Designing a minibinder against a DarT domain-containing protein

A phenylalanine on one of the target's strands lies in the middle of this site, close to a loop carrying an arginine and a proline. The target is a DarT domain-containing protein, and its partner is a helical minibinder of 93 residues. The structures and effects on binding described here are a prediction model's best guesses, and none has been measured.

Target sequence: MAIRDQKLLYHLTSLENLEAILRNGLLPRNQMVRFDDVAEPGLIDFRRENGLNGYVPFHFFPKNPFDGRVQTDYPDKDFIYITLSRDFARENNFQIIPMHPRAMRPLELYDFDEGFGIIEWDTMDQKNYLNDVCRHICMAECLSPNTIMPIDFYAFYVKTNEIKTIVRESCLSVLHRSPCFINVNRSMFLG

Starting binder: GLQEMKRRLKAKVRELTGTLRRLIEESDEDHDPEDVEQALDSFFEYLMDAIEEAEDDDEEELKELMRRGFRKVADYFDIDKEETEAELERVLG

Computed backbone of the complex, before any changes:
């Protein structure tokens, strides 16, 4: 299925962050600097200088170049995906950057419908990460201006049944109940 | 009692799961069969777990979880919203 026709948005995070996300929601980037601080120091500064630290970023498909780099840099961490429906994002006025934010000059944030139309979907479908233009297009972002509470997640996606058990137990401990589906899909992760 | 409530609610989950499958199969869009089965299994498992952990006063809360989960899956597969609400009303009231 072409990425344009898929239904979800993807946010990769460390399993270590799960309890805080369950208690406080998925917060704007400035509360999640641990990924950015370690992987791409220049990107952290760039987001702050351009006002992007007030958003929660999502990508349009799993195992995009950004998420792959994070997993490669931290091979001993367990990761999970938090997913939202694209319809939820449209209804809640998420904005779009149609490529890697640092590759877009000048940087512009588009309303959802306009940004969705600007993304080079056929190039994104190629997933040719050796080509700089394609790689940057694959790192297009959908940005929430607000915290997203767990009840609004579509699902957690996890690599293994063992991690699913951990996620389910954390949900029960913090919230008394899972707030959304917990799906296993090994192919969404490296390894 | 509690066990009778759980049996009634589980029957509703089975009916809603079958309804989702029917609506997805009747839709004009091609869907990945593995994606369909994962969504239906996730819906079923999520609600069966919630019912199993339920207390005596949870029935209306559990029905609301059924509506919420049903809507999420229906939306994921682009099922008509009016049809979604009609099926929820038929099964849950």
């Amino acid at each position: 299925m072409a990425i344009r026709d898929q239904k979800l948005l993807y946010h990769l995070t460390s399993l270590e962050n799960l309890e805080a996300i369950l208690r406080n929601g998925l917060l704007p980037r400035n509360q999640m600097v641990r990924f950015d601080d370690v992987a791409e120091p220049g990107l952290i500064d760039f987001r702050r200088e351009n006002g992007l630290n007030g958003y929660v970023p999502f990508h349009f498909f799993p195992k995009n170049p950004f998420d792959g780099r994070v997993q490669t840099d931290y091979p001993d961490k367990d990761f999970i995906y938090i997913t939202l429906s694209r319809d939820f994002a449209r209804e809640n006025n998420f904005q779009i950057i149609p490529m890697h934010p640092r590759a877009m000059r000048p940087l512009e944030l588009y309303d959802f419908d306009e940004g969705f139309g600007i993304i080079e979907w056929d190039t994104m479908d190629q997933k040719n990460y050796l080509n700089d233009v394609c790689r940057h297009i694959c790192m297009a972002e959908c940005l929430s201006p607000n915290t997203i509470m767990p009840i609004d997640f579509y699902a957690f996606y996890v690599k293994t049944n063992e991690i699913k058990t951990i996620v389910r137990e954390s949900c029960l401990s913090v919230l008394h109940r899972s707030p959304c589906f917990i799906n296993v899909n090994r192919s969404m992760f490296l390894g | 009692g509690l066990q009778e409530m759980k049996r009634r609610l589980k029957a509703k989950v089975r009916e809603l799961t079958g309804t989702l499958r029917r609506l997805i199969e009747e839709s004009d869009e091609d869907h990945d069969p593995e994606d369909v089965e994962q969504a239906l299994d996730s819906f079923f498992e999520y609600l069966m777990d919630a019912i199993e952990e339920a207390e005596d006063d949870d029935e209306e809360e559990l029905k609301e979880l059924m509506r919420r989960g049903f809507r999420k899956v229906a939306d994921y597969f682009d099922i008509d919203k009016e049809e979604t609400e009609a099926e929820l009303e038929r099964v849950l009231g």

The binder presents its second and third helices to the target, and both touch that phenylalanine, Phe181. All mutations are in the binder. Each mutant is built from and compared with the incumbent, the best design so far, which at first is the starting binder.

What does Glu61Phe + Leu62Ala + Tyr76Glu do? On the third helix, Glu61 forms a salt bridge with the target's Arg177, Leu62 grazes that arginine, and Tyr76 rests against the target's Lys7, Leu8 and Tyr154. The combination is predicted to weaken binding greatly. Phe61 still meets Arg177, Ala62 has no lasting contact, and Glu76 only brushes the target's Lys7, Tyr154 and Tyr157. Losing a charge pair and a broad aromatic surface could both matter, but their effects cannot be separated.

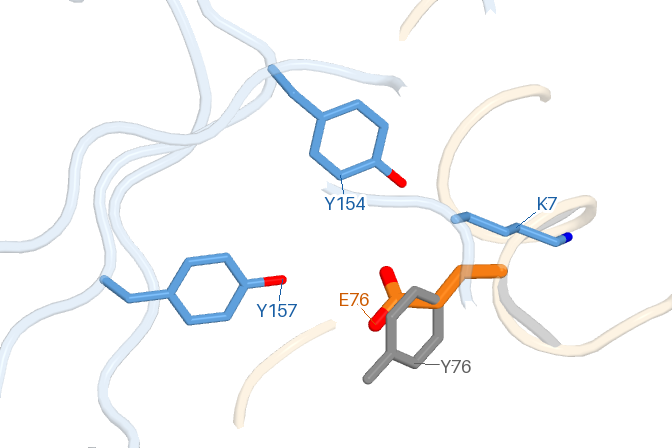
Tyr76Glu near the target's Lys7, Tyr154 and Tyr157, with the old binder laid onto the new pose, the old side chain gray, the new one orange and target residues blue. The close-ups each come from a single predicted structure, whose polar contacts are dashed; a bond that most other predictions lack is treated as absent in the text.

How does Arg68Trp fare? Arg68, on the third helix, lies against the target's Ile151, hydrogen bonds to its backbone and pairs with the target's Asp152. The mutant is a poorer predicted binder. Trp68 settles on the target's Cys180 and Phe181 instead, while the binder's Lys72 switches backbone partners and its Val73 leaves Phe181. The ring apparently cannot repay the lost polar contacts, and it may crowd its neighbors.

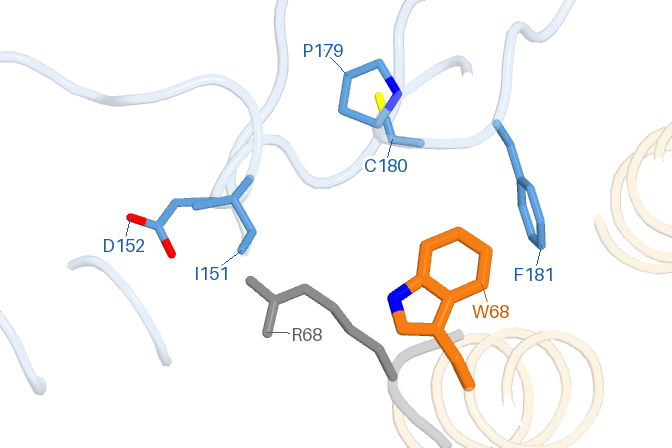
Arg68Trp with the target's Ile151, Asp152, Cys180 and Phe181.

What follows from Tyr46Met + Asp49Trp + Tyr76Trp? On the second helix, Tyr46 covers the target from Ser178 to Phe181 and hydrogen bonds to the Ser178 backbone, while Asp49 pairs with the target's Arg168. Tyr76 occupies the patch around the target's Leu8. Predicted binding falls sharply, and the incumbent stays. The binder adopts a different pose, with Met46 against the target's Ile151, Arg177 and Pro179, Trp49 against its His176, and Trp76 against its Tyr154, Cys180 and Phe181. The bulky new rings may not fit the original arrangement, though no single mutation can be blamed.

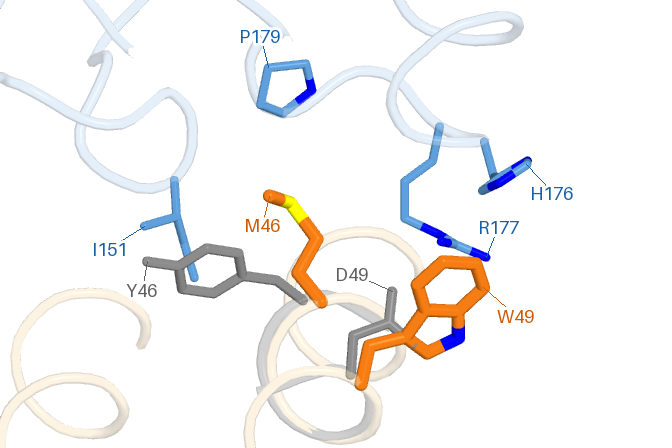
Tyr46Met + Asp49Trp with the target's Ile151, His176, Arg177 and Pro179, the old binder laid onto the new pose.

What is the effect of Glu61Arg, which reverses the charge of the residue paired with the target's Arg177? It is predicted to be severely damaging. The model cannot place the binder reliably, so there are no new contacts to interpret. The likely cause is that an attraction has become a repulsion between arginines.

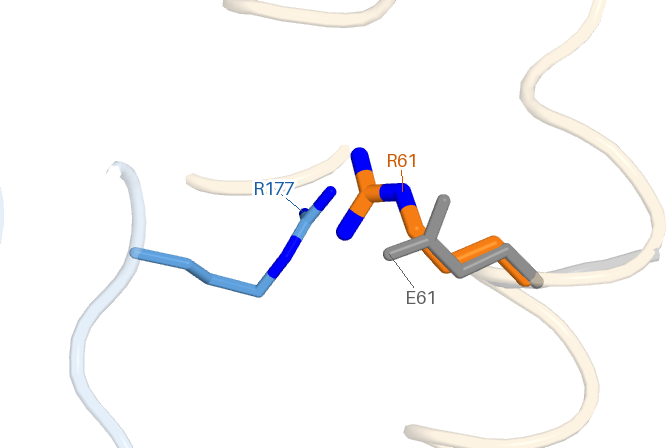
Glu61Arg beside the target's Arg177, with the mutant laid onto the incumbent's pose.

How does the binder respond to Asp49Ala, which trims the acid paired with the target's Arg168? This mutation is predicted to weaken binding. Ala49 makes no persistent contact with the target, and the other contacts hold. The salt bridge itself therefore seems to contribute.

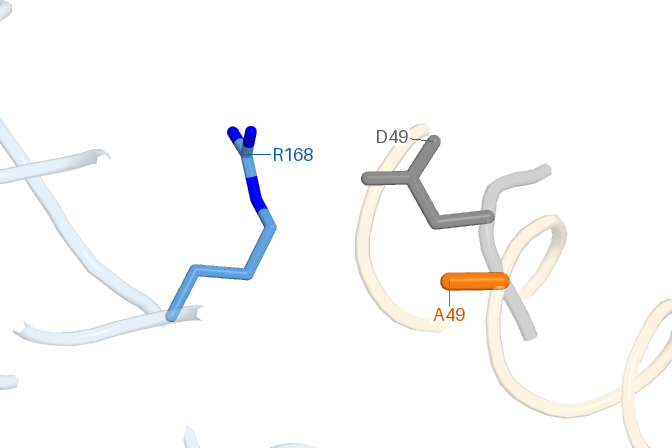
Asp49Ala beside the target's Arg168.

What about Tyr46Asp, at the ring that spans the target's Ser178, Pro179, Cys180 and Phe181? The mutant is a much poorer predicted binder, with no dependable placement on the target. A short, charged side chain probably suits this largely nonpolar surface badly, since burying a carboxylate means stripping away its water.

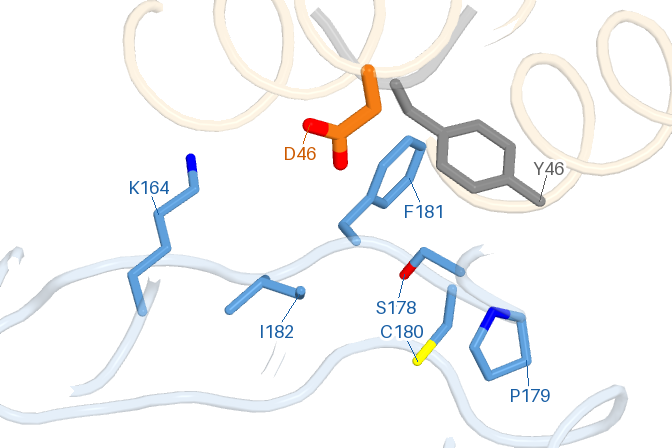
Tyr46Asp with the target's Lys164 and its stretch from Ser178 to Ile182.

And Tyr46Phe, which keeps that ring but removes the hydroxyl that bonds to the target's Ser178 backbone? This too is predicted to be very damaging, and the binder's position becomes uncertain. In this design, a large ring may need the hydrogen bond to seat it. That does not establish that every side chain here needs one.

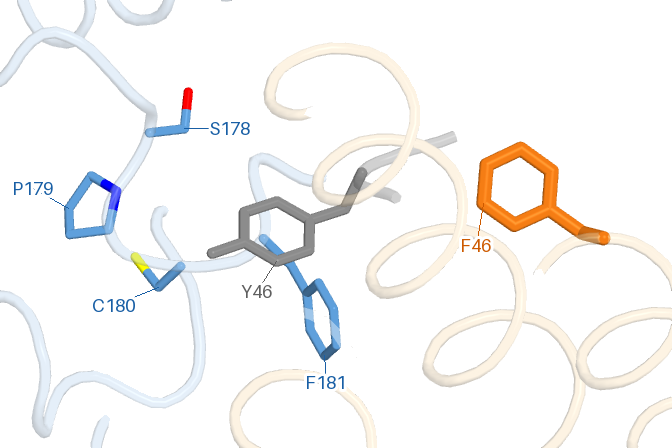
Tyr46Phe with the target's Ser178 to Phe181, the mutant laid onto the incumbent's pose.

What comes of Ser42Ala + Tyr46Ala + Asp75Ser? Besides Tyr46, this changes Ser42, which touches the target's Phe181 and hydrogen bonds to its Asn183, and Asp75, which sits on the third helix against the like-charged Asp87 of the target. The set is predicted to weaken binding drastically, and no trustworthy pose emerges. Any relief of repulsion at position 75 is presumably outweighed by the contacts stripped from the second helix.

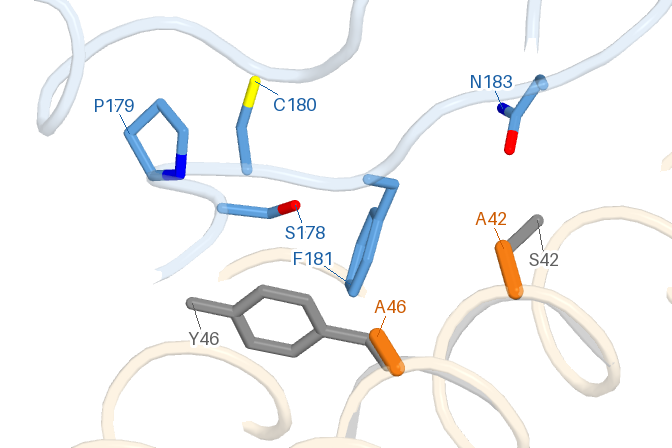
Tyr46Ala + Ser42Ala with the target's Ser178 to Phe181 and Asn183, the mutant laid onto the incumbent's pose.

What does Asp56Phe do, in a binder loop where the aspartate has no regular contact with the target? It is predicted to be advantageous, and the mutant becomes the incumbent. Phe56 has no regular contact either. The binder's Asp78 no longer sits close to the target's Asp87, which might ease repulsion, but the contacts do not really explain the gain.

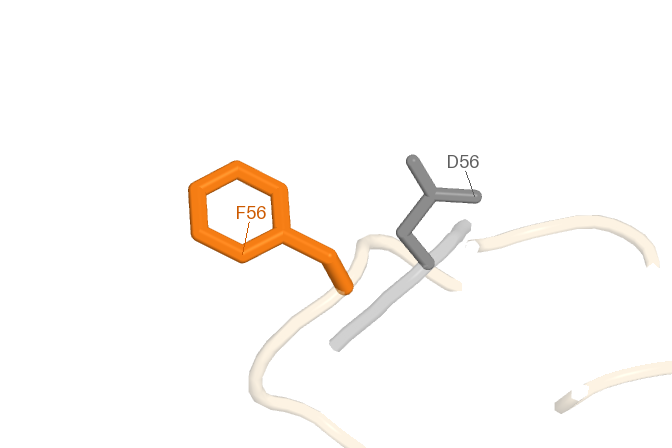
Asp56Phe, with no target residue close enough to be drawn.

With Phe56 in place, how does Glu45Arg + Lys72Arg + Tyr76Phe perform? Glu45, on the second helix, pairs with the target's Lys164. Lys72, on the third, hydrogen bonds to the backbone of the target's Ile151 and Phe153 and leans on its Tyr154, which Tyr76 touches along with Lys7 and Leu8. This mutant is a far poorer predicted binder. Arg72 keeps the hydrogen bonds but leaves Tyr154, Phe76 keeps the tyrosine's partners, and Arg45 finds no stable partner. The charge reversal near the target's Lys164 and Arg168 is the leading suspect, although it is not tested alone.

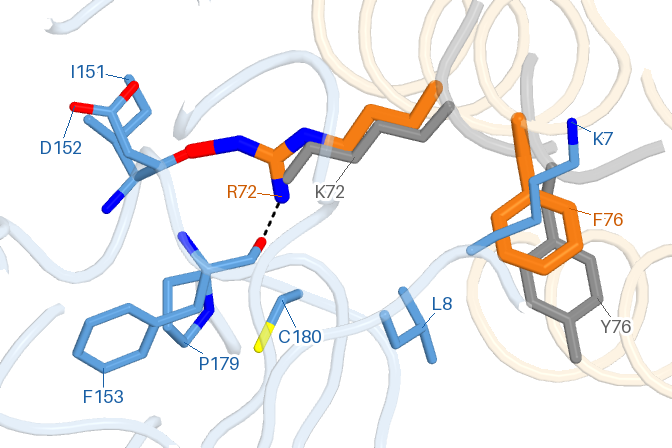
Lys72Arg + Tyr76Phe with target residues including Lys7, Leu8, Ile151 and Phe153.

What happens with Tyr46Val + Leu65Phe + Asp75Tyr? Tyr46 lies across the target's Ser178 to Phe181, Leu65 on the third helix touches the target's Arg177, and Asp75 is near the target's acidic Asp87. Together the mutations are predicted to strengthen binding, and all three enter the incumbent. Val46 retains Ser178 and Phe181, while Phe65 reaches the target's Ile151 and Pro179 as well as Arg177. Tyr75 lies against the target's Lys7, Ser85 and Asp87 and hydrogen bonds to the Asp87 backbone.

The second helix gains contacts too, including a hydrogen bond from Ser42 to the backbone of the target's Ile182. A smaller residue at 46 may let that helix settle closer, while Tyr75 replaces repulsion with a complementary surface. The credit belongs to the set, which also shows that Tyr46 is replaceable in the right company.

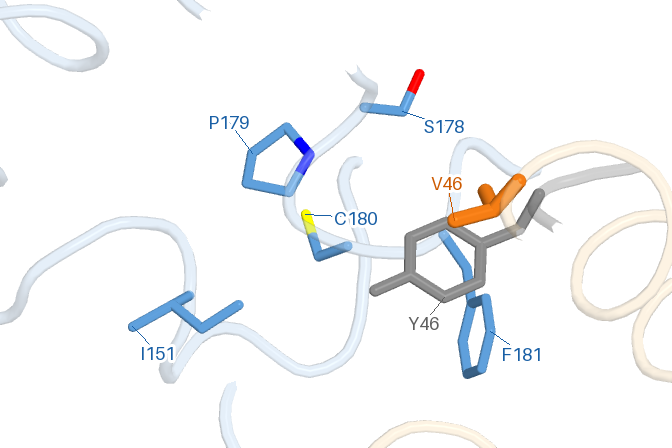
Tyr46Val with the target's Ile151 and Ser178 to Phe181.

From there, what does Val46Met + Glu53Tyr + Phe65Leu change? Val46 touches the target's Ser178 and Phe181, Glu53 on the second helix skims its His176, and Phe65 covers its Ile151, Arg177 and Pro179. The changes are predicted to be tolerated, with binding about level, and are not carried forward. Met46 adds the target's Cys180 and Tyr53 finds its Leu172, but Leu65 only grazes Arg177 and Pro179. Gains and losses may cancel, or these positions may be forgiving while Tyr75 is present.

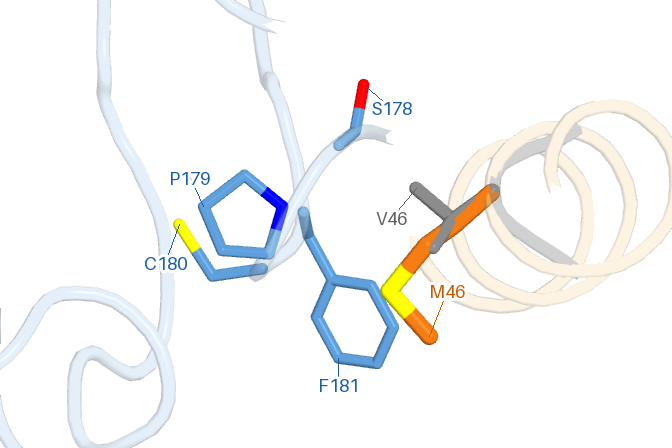
Val46Met with the target's Ser178, Pro179, Cys180 and Phe181.

How does Asp49Trp fare on its own, replacing the acid that pairs with the target's Arg168? It is predicted to be damaging. Trp49 lies against Arg168 and the target's Ser178, but the salt bridge is gone. The binder's Glu45, which also pairs with Arg168 in the incumbent, loses that bridge, and Ser42 loses its bond to the target's Ile182. Taken with Asp49Ala, this suggests that the arginine prefers an opposite charge to extra bulk.

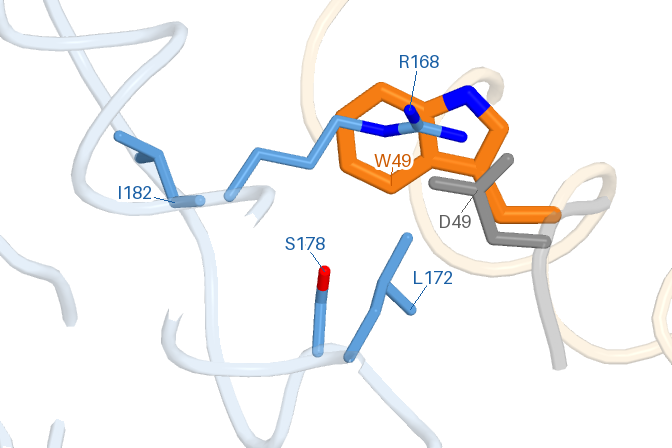
Asp49Trp with the target's Arg168, Leu172, Ser178 and Ile182.

What is the result of Lys72Gly + Tyr75Phe + Asp78Glu? Lys72 bonds to the backbone of the target's Ile151 and Phe153 and touches its Tyr154 and Phe181. Tyr75 bonds to the backbone of the target's Asp87, and Asp78, in a loop, pairs with the target's Lys7. Binding is predicted to weaken greatly, and the model settles on no convincing complex. Glycine removes a well-connected side chain and can destabilize a helix, making it a plausible cause, but the missing tyrosine hydroxyl may also count.

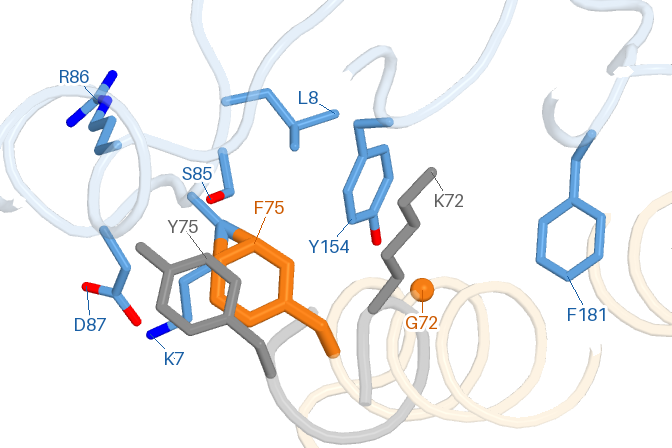
Lys72Gly + Tyr75Phe with target residues including Lys7, Asp87, Tyr154 and Phe181.

What does Asp78Gly do to a binder that uses this aspartate to pair with the target's Lys7? It is predicted to be roughly neutral, so the incumbent keeps Asp78. Gly78 makes only glancing contact with Lys7. This peripheral salt bridge probably adds little, and loops generally accept glycine more readily than helices do.

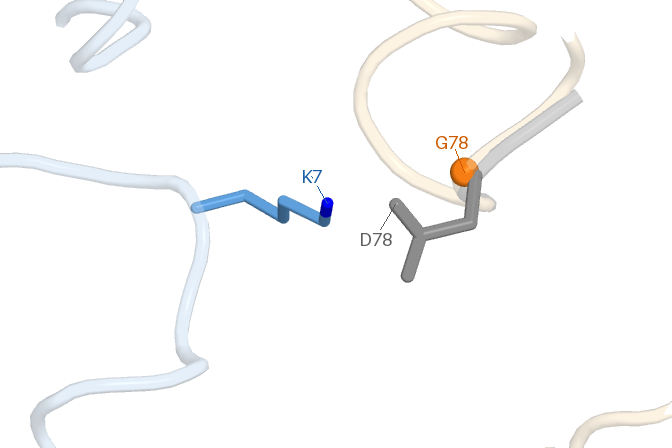
Asp78Gly beside the target's Lys7.

How about Glu45Lys + Glu61Phe + Tyr76Gln? Glu45 pairs with the target's Lys164 and Arg168, Glu61 with its Arg177, and Tyr76 sits on its Lys7, Leu8 and Tyr154. The mutant is a much poorer predicted binder and cannot be positioned with confidence. Removing acids from a basic surface, adding a positive charge and giving up an aromatic ring could each contribute.

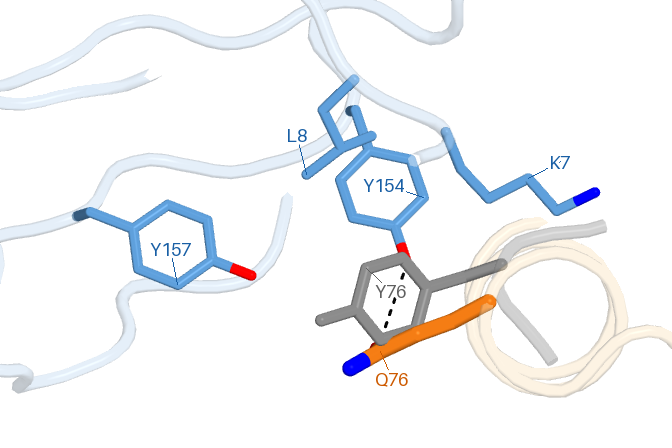
Tyr76Gln with the target's Lys7, Leu8, Tyr154 and Tyr157.

What does Ser42Ala + Phe43Arg + Tyr76Glu bring? Ser42 hydrogen bonds to the target's Asn183 and Ile182 backbone, both it and Phe43 touch the target's Phe181, and Tyr76 covers the patch around its Leu8. The combination is predicted to be highly damaging, leaving the pose unresolved. Placing charges where rings met nonpolar surface is a likely problem, as is losing the serine's hydrogen bonds, but their shares are unknown.

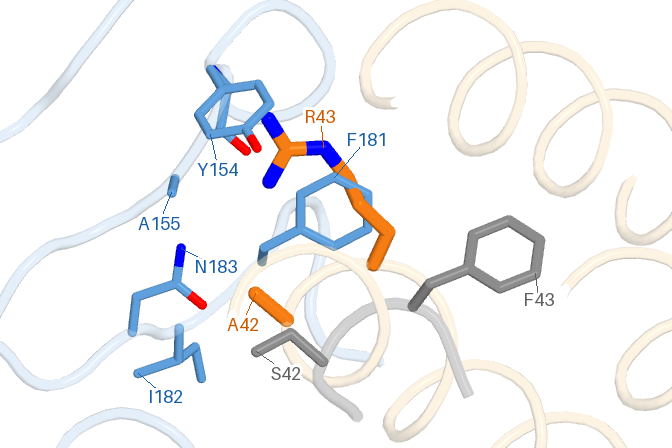
Ser42Ala + Phe43Arg with target residues including Phe181, Ile182 and Asn183, the mutant laid onto the incumbent's pose.

The best design overall carries Tyr46Val + Asp56Phe + Leu65Phe + Asp75Tyr. It is a far better predicted binder than the start, and its interface is modelled with confidence.

Final binder: GLQEMKRRLKAKVRELTGTLRRLIEESDEDHDPEDVEQALDSFFEVLMDAIEEAEFDDEEELKEFMRRGFRKVAYYFDIDKEETEAELERVLG

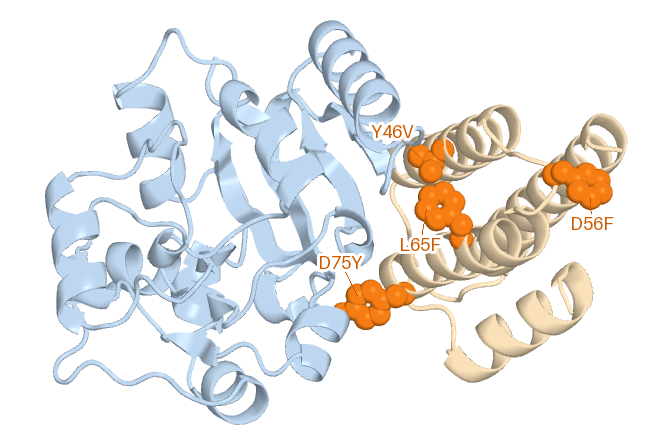
The whole final complex, with the target pale blue, the binder pale orange and the side chains that differ from the start as orange spheres.

The predictions favor a binder with a nonpolar center around the target's Phe181, supplied here by Phe43, Val46 and Val73. Beside it, the binder's Gln38 and Ser42 hydrogen bond to the target's strand from Ile182 to Val184. Position 46 depends on context: valine and methionine work in designs carrying Tyr75, whereas aspartate and phenylalanine alone each fare badly in the starting binder.

Around that center, the predictions favor acids at binder positions 45, 49 and 61, facing the target's Lys164, Arg168 and Arg177, with direct evidence at 49 and 61. They favor keeping the long basic side chains of Arg68 and, less certainly, Lys72, which reach the target's backbone around Ile151. Phe65 and Tyr75 belong to an advantageous set, though neither is tested alone, and every mutant that replaces Tyr76 does much worse, always alongside other mutations. Phe56 helps for no evident reason, and Asp78 appears dispensable. The changes to avoid are positive charges facing the target's basic residues, charges on its nonpolar patches, and tryptophans in place of the salt bridges at positions 49 and 68.